Mutating a minibinder against a Hyphomicrobiales Hpt domain

An asparagine stands out at this site on an Hpt domain-containing protein from Hyphomicrobiales: its amide offers hydrogen bonds right beside a hydrophobic patch. A 90-residue minibinder was varied against this surface. All structures and binding changes came from computational prediction, not laboratory measurement.

Target sequence: MAEDAAVLNEAHLDRQTMHNEALKVEILSLFVTEADRLLNQVKEAKTSSARGERVHALKGLARNVGAERLALAAARTEERLKAEGCDLAPLEAAVQEVVRYLART

Starting binder: NKYSEEEKRAAVELLRFALRASGVSEASIEEMVKLLIELAKNNPDPEEAAKEIIKYVEKYSPNGSKGISPEFLYLIVRAAFRQLKKELSQ

Backbone model:
């Protein structure tokens, strides 16, 4: 089985919005703002526990909107927070990836 | 249909779906829908209106594997409210 994760699973989102393009646009606009806000909260967190909560929140948001690559990056980051020393660069790159994807349209 | 034109809007239908996925009872969903519509008519601030809805949902939002994350629910409520205001303020 090939493992394919989409930058954004648009079919999933189309079904969730009942194929209402105006709603889809609103959701994606707000998603960009919220993903950036959560990423900043992850970077600014003062404790490992607070950081884990914010990564978990970003993972959930990404999964629900269909940002599959971001969700995987968040899940990996979540696992690494349980271990010592966590590099946030992969998470940040995944946020930037979906933001760039959405800017193309 | 038993719903008014406002209650039939696609934005409201999406809100119903999200609340149902969060485990909110059908009776509570319809109460929240009516609250959102009234807020859209009377309140200019989407963020404030979304907070009111989320406060109500917090009592009825169980943890589920296929449920909506709180962050996505908040985003859905904001999107629905913005869209509904556009449709109602004509």

At the start, the binder's loop residue Ser69 hydrogen-bonded to that asparagine, target Asn64. On binder helix 4, Phe72 and Leu75 covered the patch formed by target Ile27, Leu30, Phe31, Leu61 and Val65, while Arg82 and Lys86 formed salt bridges with target Glu26. Helix 1 reached target Met18, Asn20 and Leu23. Each variant was built on the best design so far. Below, residues belong to the binder unless assigned to the target.

Carrying K2P+P44V+K55R, the binder was predicted to bind better than the starting design. Loop positions 2 and 44 and helix 3 position 55 had no lasting target contact before or after, suggesting an indirect effect. Helix 1 traded contacts: Leu14 gained target Thr17 and Met18, and Phe17 gained target Gln16, while Ala10 and Glu13 lost their packing. All three mutations were kept.

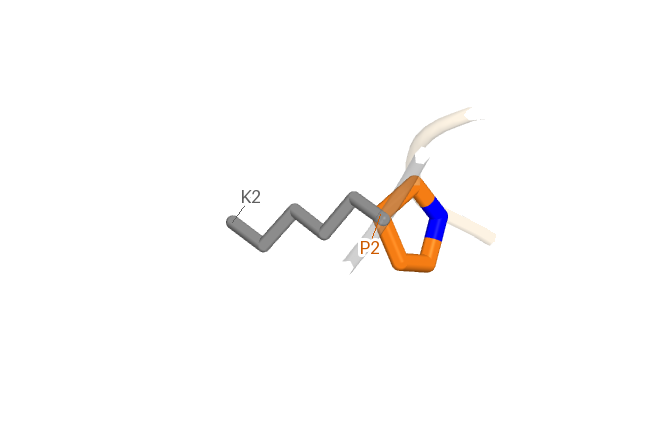
Close-up of K2P, with the old side chain gray and the new one orange; target residues, blue when shown, are too distant to appear. Throughout, dashed lines are the polar contacts of just the one model drawn; the text counts only contacts that most of the models share.

With A10P+F17H+L75F, the modelled interaction was far weaker than that of the best design so far. Phe17 had rested on target Gln16 and Met18, and Leu75 on target Leu30, Phe31 and Glu34. The variant could not be placed reliably. Proline may have disrupted helix 1, or the ring at 75 may have crowded the patch.

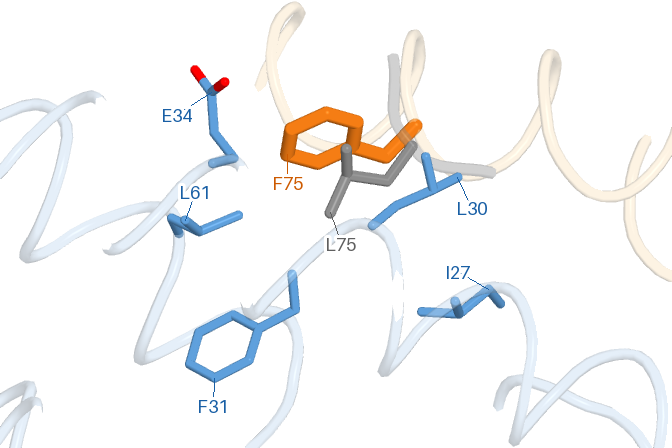
L75F beside target Leu30, Phe31 and Glu34.

For E71W+A79L+A80M, predicted binding moved sharply downward. Glu71 had lain against target Ala57 and Leu61, Ala79 against target Glu26 and Ile27, and Ala80 had grazed target Leu23. No dependable complex emerged. Alanines let helices approach closely, so added bulk along helix 4 may have held the partners apart.

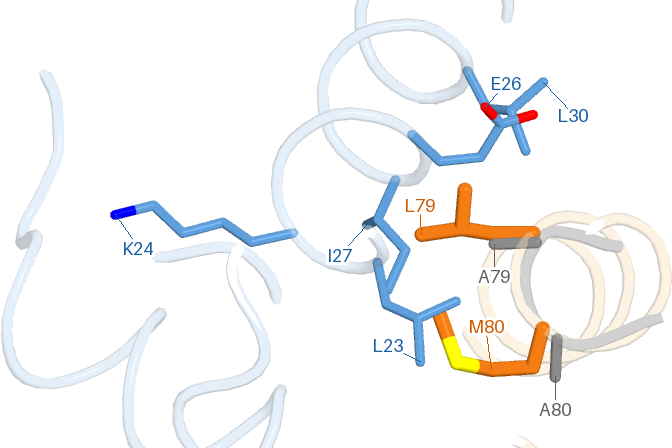
A79L+A80M beside target Leu23, Glu26 and Ile27.

Carrying A10N+I68S+E71Y, the binder was expected to bind far worse, and its placement was uncertain. Ala10 and Ile68 had only brushed target Asn20 and Asn64, respectively. Glu71 had been more closely engaged, making a bulky ring beside target Ala57 and Leu61 a plausible, though unisolated, cause.

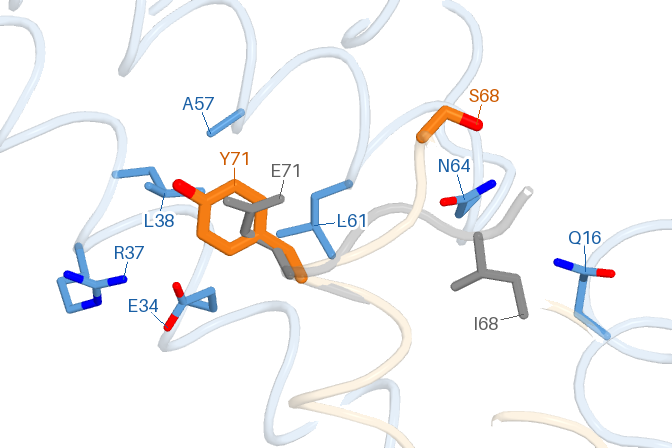
I68S+E71Y beside target Ala57, Leu61 and Asn64.

With A10L+E71G+L75R, the computed interaction was much weaker, with no trustworthy binding geometry. Glycine removed the side chain that had met target Ala57 and Leu61, and it tends to loosen helices. Arginine put a charge where leucine had covered target Leu30 and Phe31, probably a costly place to bury one.

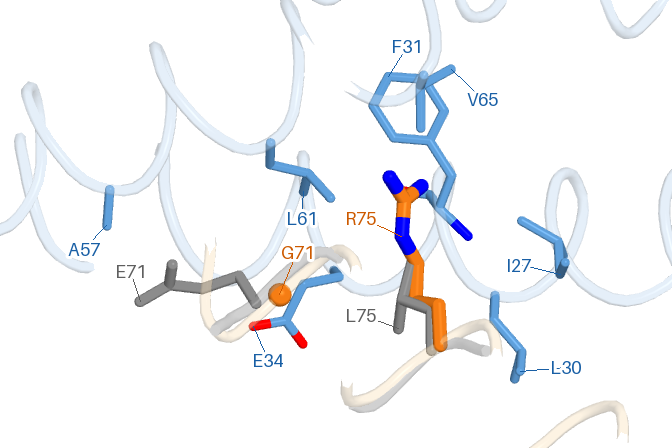
E71G+L75R beside target Leu30, Phe31, Ala57 and Leu61.

F17Y+I76Q+Q83I sent predicted binding downward. Ile83 added target Ala22 and Glu26 to the contact Gln83 had made with target Leu23. However, Tyr17 lost target Met18 and only skimmed target Gln16, and Leu14 lost target Thr17. Looser helix 1 packing, or polar Gln76 beside target Ile27, may have outweighed the new contacts.

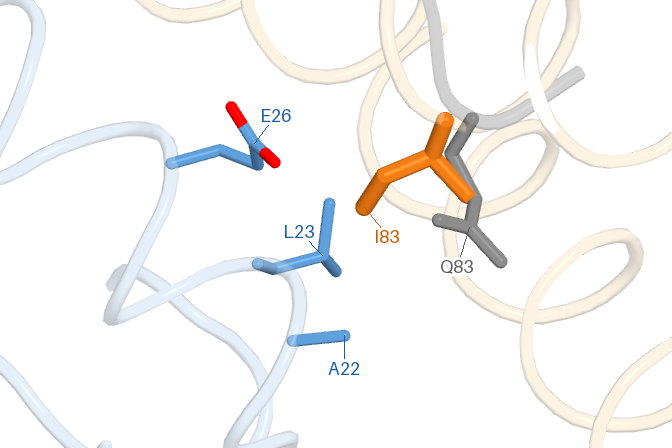
Q83I beside target Ala22, Leu23 and Glu26.

Carrying L14V+L75V+I76V, the binder was predicted to bind like the best design so far. Val14 retained target Thr17, Met18 and Leu23, Val75 exchanged target Phe31 for Ile27, and Val76 stayed peripheral. Tyr74 gained target Glu34, while Phe17 lost target Met18. Smaller aliphatic side chains seemed acceptable here, but brought no advantage and were not kept.

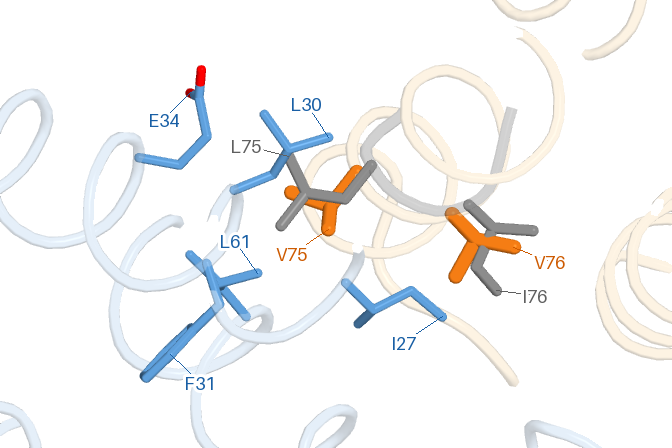
L75V+I76V beside target Ile27, Leu30 and Glu34.

With S69L+R78W+R82E, the modelled interaction was far weaker, and no reliable arrangement was found. Ser69 had sat against target Gly60 while bonding to target Asn64, a role poorly suited to a larger side chain without a hydroxyl. Tryptophan added bulk where Arg78 had met target Leu30, and Glu82 reversed the charge that had paired with target Glu26. Any of these could have contributed.

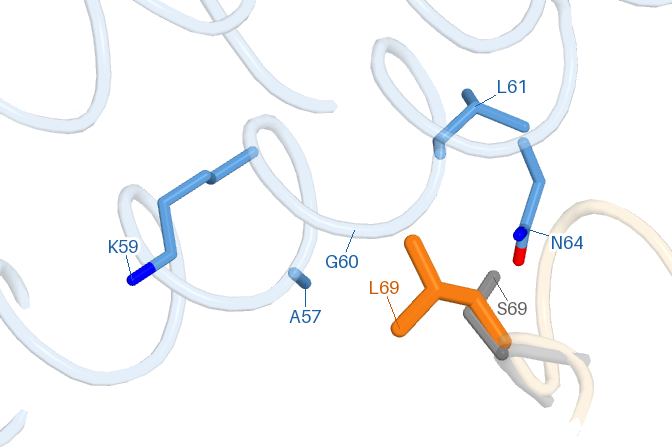
S69L beside target Gly60, Leu61 and Asn64.

For L35K+A50G+P62T, the direction of predicted binding was upward. These positions, in helix 2, helix 3 and a loop, respectively, made no persistent target contact in either form. Elsewhere, Ala79 lost its packing with target Ile27, as did Arg82 with target Glu26. The contacts do not explain the gain. This variant became the best design so far.

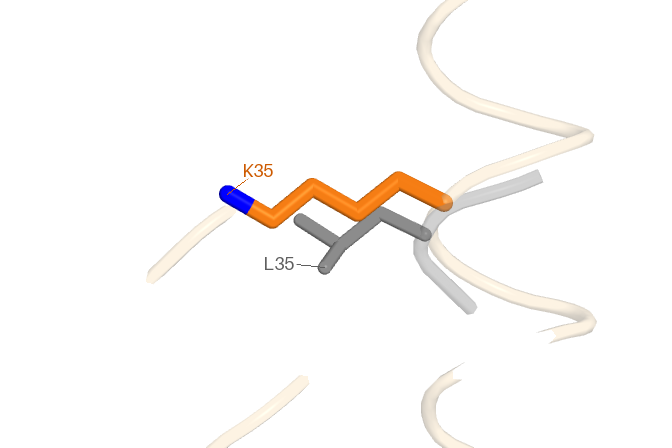
L35K, with no target residue near enough to show.

Carrying L14F+F72M+R82Q, the binder was expected to bind far worse, and could not be positioned with confidence. Phe72 had nestled among target Gln16, Leu61, Asn64 and Val65, where flexible methionine may be a poor substitute for a flat ring. Phe14 may also have crowded target Thr17, Met18 and Leu23. Arg82, by now only loosely engaged, seemed a less likely cause.

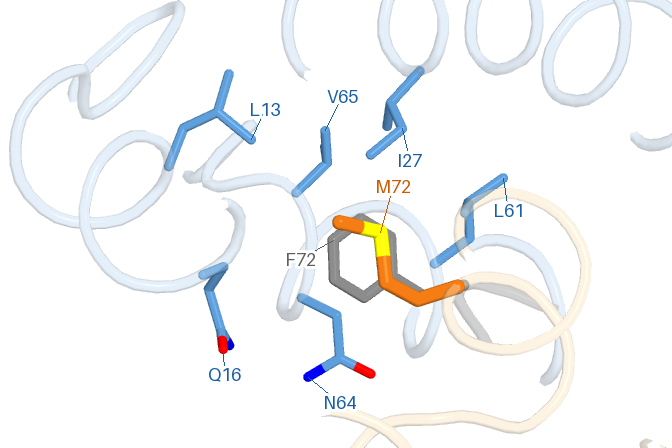
F72M beside target Gln16, Leu61, Asn64 and Val65.

With I68M+E71D+R82L, the computed interaction was much weaker, leaving the geometry unresolved. Ile68 and Arg82 had made only glancing contacts, which casts suspicion on position 71. Aspartate keeps glutamate's charge but is one methylene shorter and less favorable in helices, so reach toward target Ala57 and Leu61 may matter.

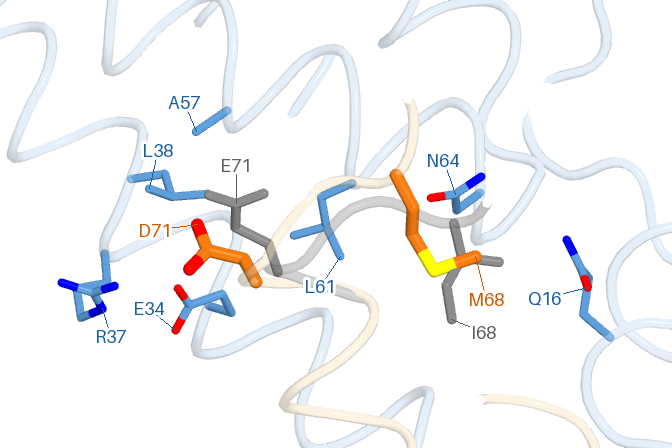
I68M+E71D beside target Ala57, Leu61 and Asn64.

L14Q+E71D+F72M moved predicted binding steeply downward. The binder shifted: Gln14 made only faint contacts, Asp71 left target Ala57 and Leu61, and Met72 lost target Leu61 and Val65 while reaching target Ile27. Ser69 lost its backbone hydrogen bond with target Asn64. A new salt bridge from Arg78 to target Glu34 apparently could not compensate.

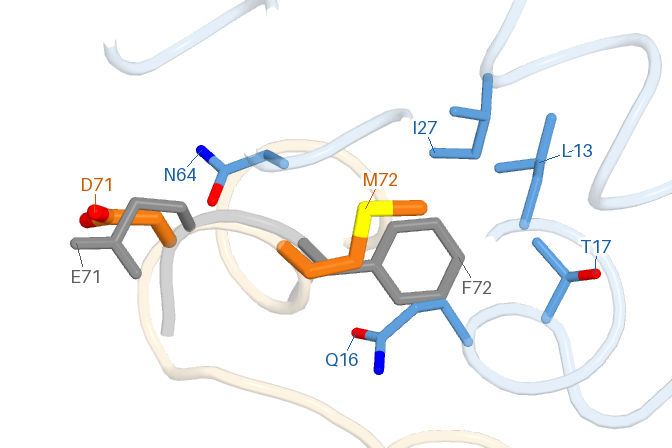
E71D+F72M with target Gln16, Ile27 and Asn64.

Carrying G67Q+F72W+Q83H, the binder was predicted to bind about as well as the best design so far. Trp72 kept target Asn64 and Val65 and traded target Gln16 and Leu61 for Ile27, suggesting room for another aromatic ring. His83 hydrogen-bonded to target Glu26, as did Glu7 to target Asn20, while loop residue Gln67 stayed marginal. Such bonds compete with water and may add little. The mutations were not retained.

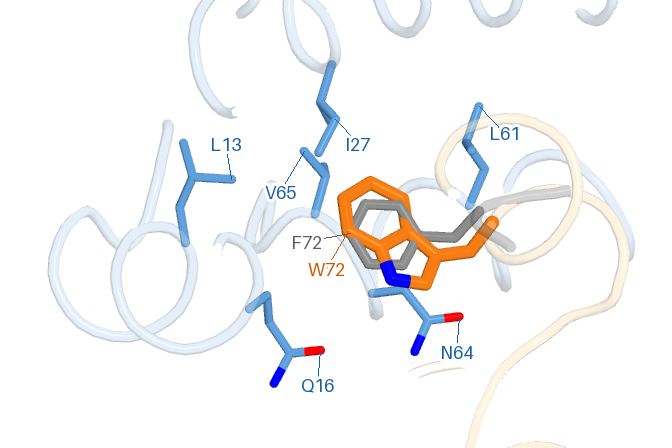
F72W beside target Ile27, Asn64 and Val65.

With F17H+S25D+I76V, the modelled interaction roughly matched that of the best design so far, which stayed in place. His17 held target Met18 but lost target Gln16, Asp25 lay in a loop off the interface, and Val76 brushed target Ile27. Tolerance of histidine here suggests that A10P or L75F drove the earlier loss involving F17H.

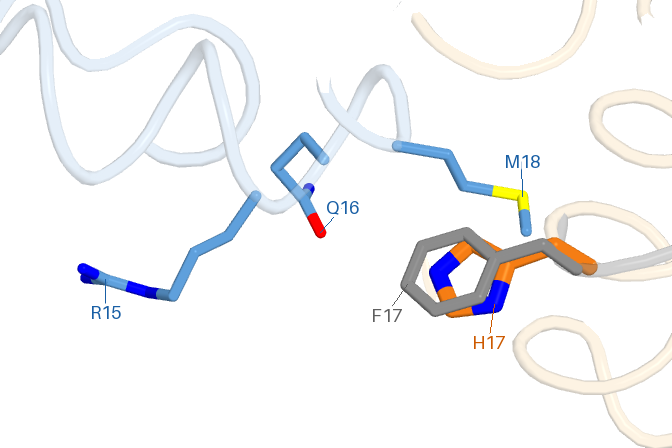
F17H beside target Arg15, Gln16 and Met18.

For F72Q+R78H+A79E, predicted binding fell sharply. The binder settled differently, with Gln72 hydrogen-bonding to target Glu26 instead of covering target Leu61 and Val65, and His78 leaving target Leu30. Removing the ring probably cost hydrophobic burial, while Glu79 would have faced a like charge, target Glu26, in the original arrangement.

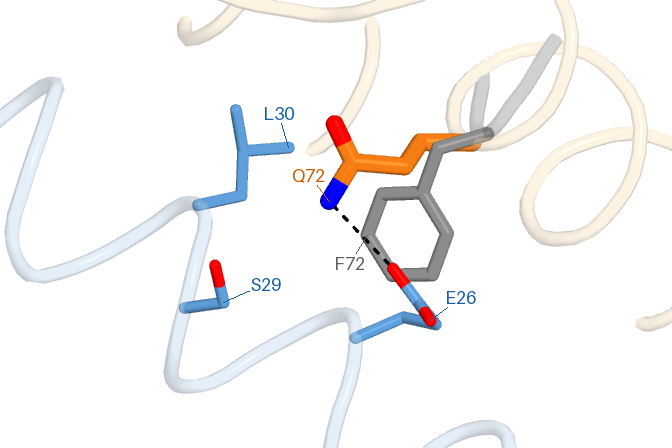
F72Q with target Glu26, Ser29 and Leu30.

Carrying A10G+F17S+L75D, the binder was expected to bind worse. It adopted another orientation, in which Ser17 made a backbone hydrogen bond with target Asn64. Leu75 had spanned target Leu30, Phe31, Glu34 and Leu61, whereas Asp75 kept only Leu30. A short carboxylate likely suits neither those hydrophobic residues nor the neighboring acid.

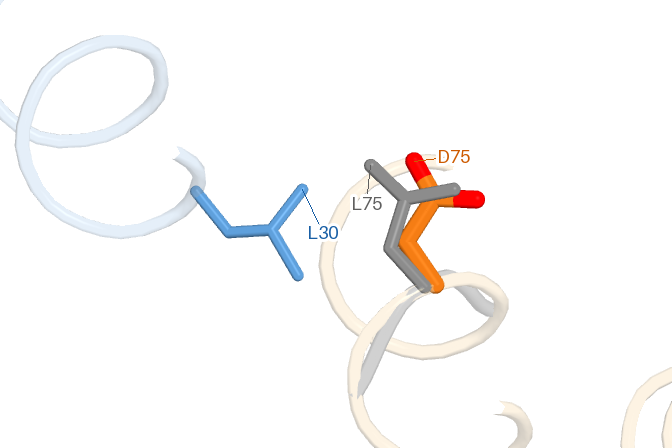
L75D with target Leu30.

With S69T+E71S+A79Y, the computed interaction was far weaker, and no convincing complex formed. Threonine kept a hydroxyl but added a methyl near target Gly60, serine shortened the reach toward target Ala57 and Leu61, and tyrosine added bulk opposite target Glu26. Crowding and lost packing were both plausible.

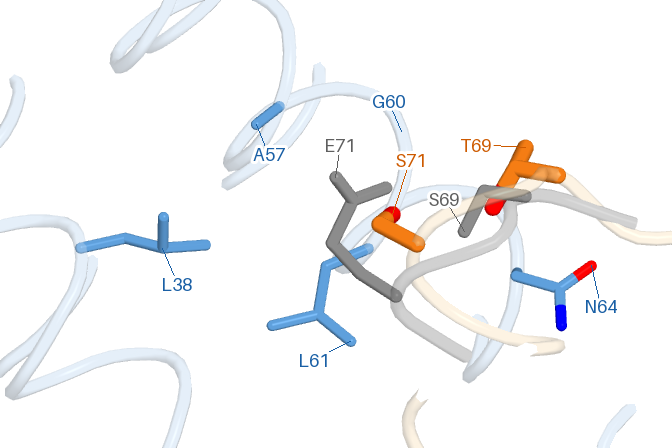
S69T+E71S beside target Ala57, Gly60, Leu61 and Asn64.

F17H+I68V+R78V left predicted binding essentially level and was not adopted. His17 again held target Met18, Val68 grazed target Asn64, and Arg82 regained packing with target Glu26. Val78 met target Leu30 as arginine had, suggesting that this contact relies on hydrocarbon rather than charge.

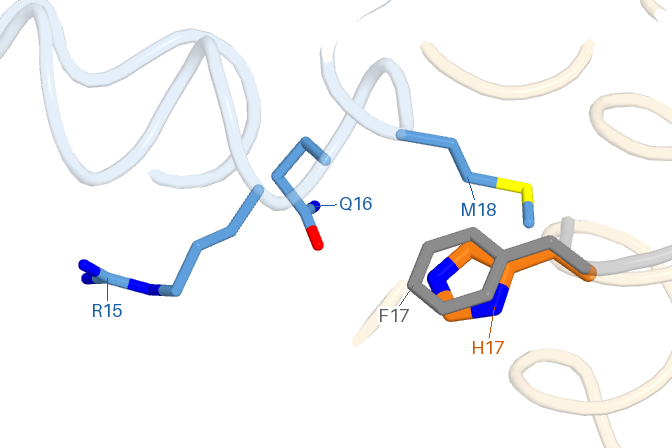
F17H near target Arg15, Gln16 and Met18.

Carrying L14S+E71I+F72Q, the binder was predicted to bind far worse, with no credible placement. Polar side chains replaced the leucine on target Met18 and Leu23 and the ring on target Leu61 and Val65, probably weakening the grip of both helices. Any effect of branched Ile71 could not be separated from these.

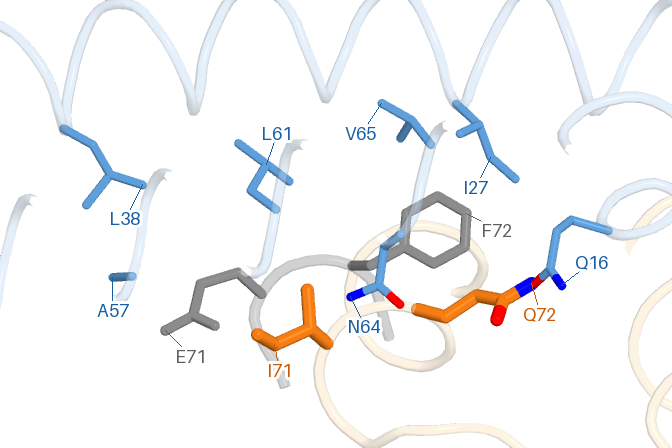
E71I+F72Q beside target Ala57, Leu61, Asn64 and Val65.

The best design overall carried K2P+L35K+P44V+A50G+K55R+P62T. It was predicted to bind far better than the start, with a confidently modelled interface.

Final binder: NPYSEEEKRAAVELLRFALRASGVSEASIEEMVKKLIELAKNNVDPEEAGKEIIRYVEKYSTNGSKGISPEFLYLIVRAAFRQLKKELSQ

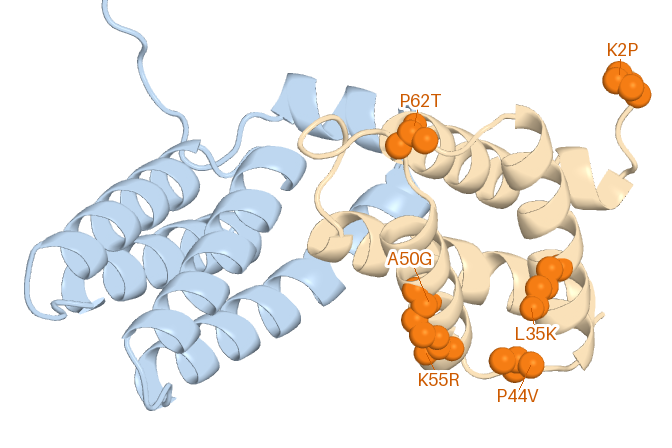
The final complex, with the target pale blue, the binder pale orange and side chains that differ from the start as orange spheres.

Against this target, the predictions favor preserving the interface along helix 4 and the preceding loop. That means a small hydrogen-bonding serine at 69 for target Gly60 and Asn64, glutamate at 71 for target Ala57 and Leu61, and an aromatic ring at 72 beside target Asn64 and Val65. They also favor leucine or valine at 75 over target Leu30, and alanine at 79 opposite target Glu26. On helix 1, an aliphatic residue at 14 and phenylalanine or histidine at 17 suited the surface around target Met18. Positions 68, 76 and 78 accepted valine, and 83 accepted histidine.

The predictions disfavor charge at 75, polar or aromatic residues at 14, loss of the ring at 72, larger residues at 69 or 79, and every replacement tried at 71. Because mutations came in groups, these preferences remain inferences. Both predicted gains came from positions without steady target contact, so the surrounding scaffold is worth varying while the central contacts are held fixed.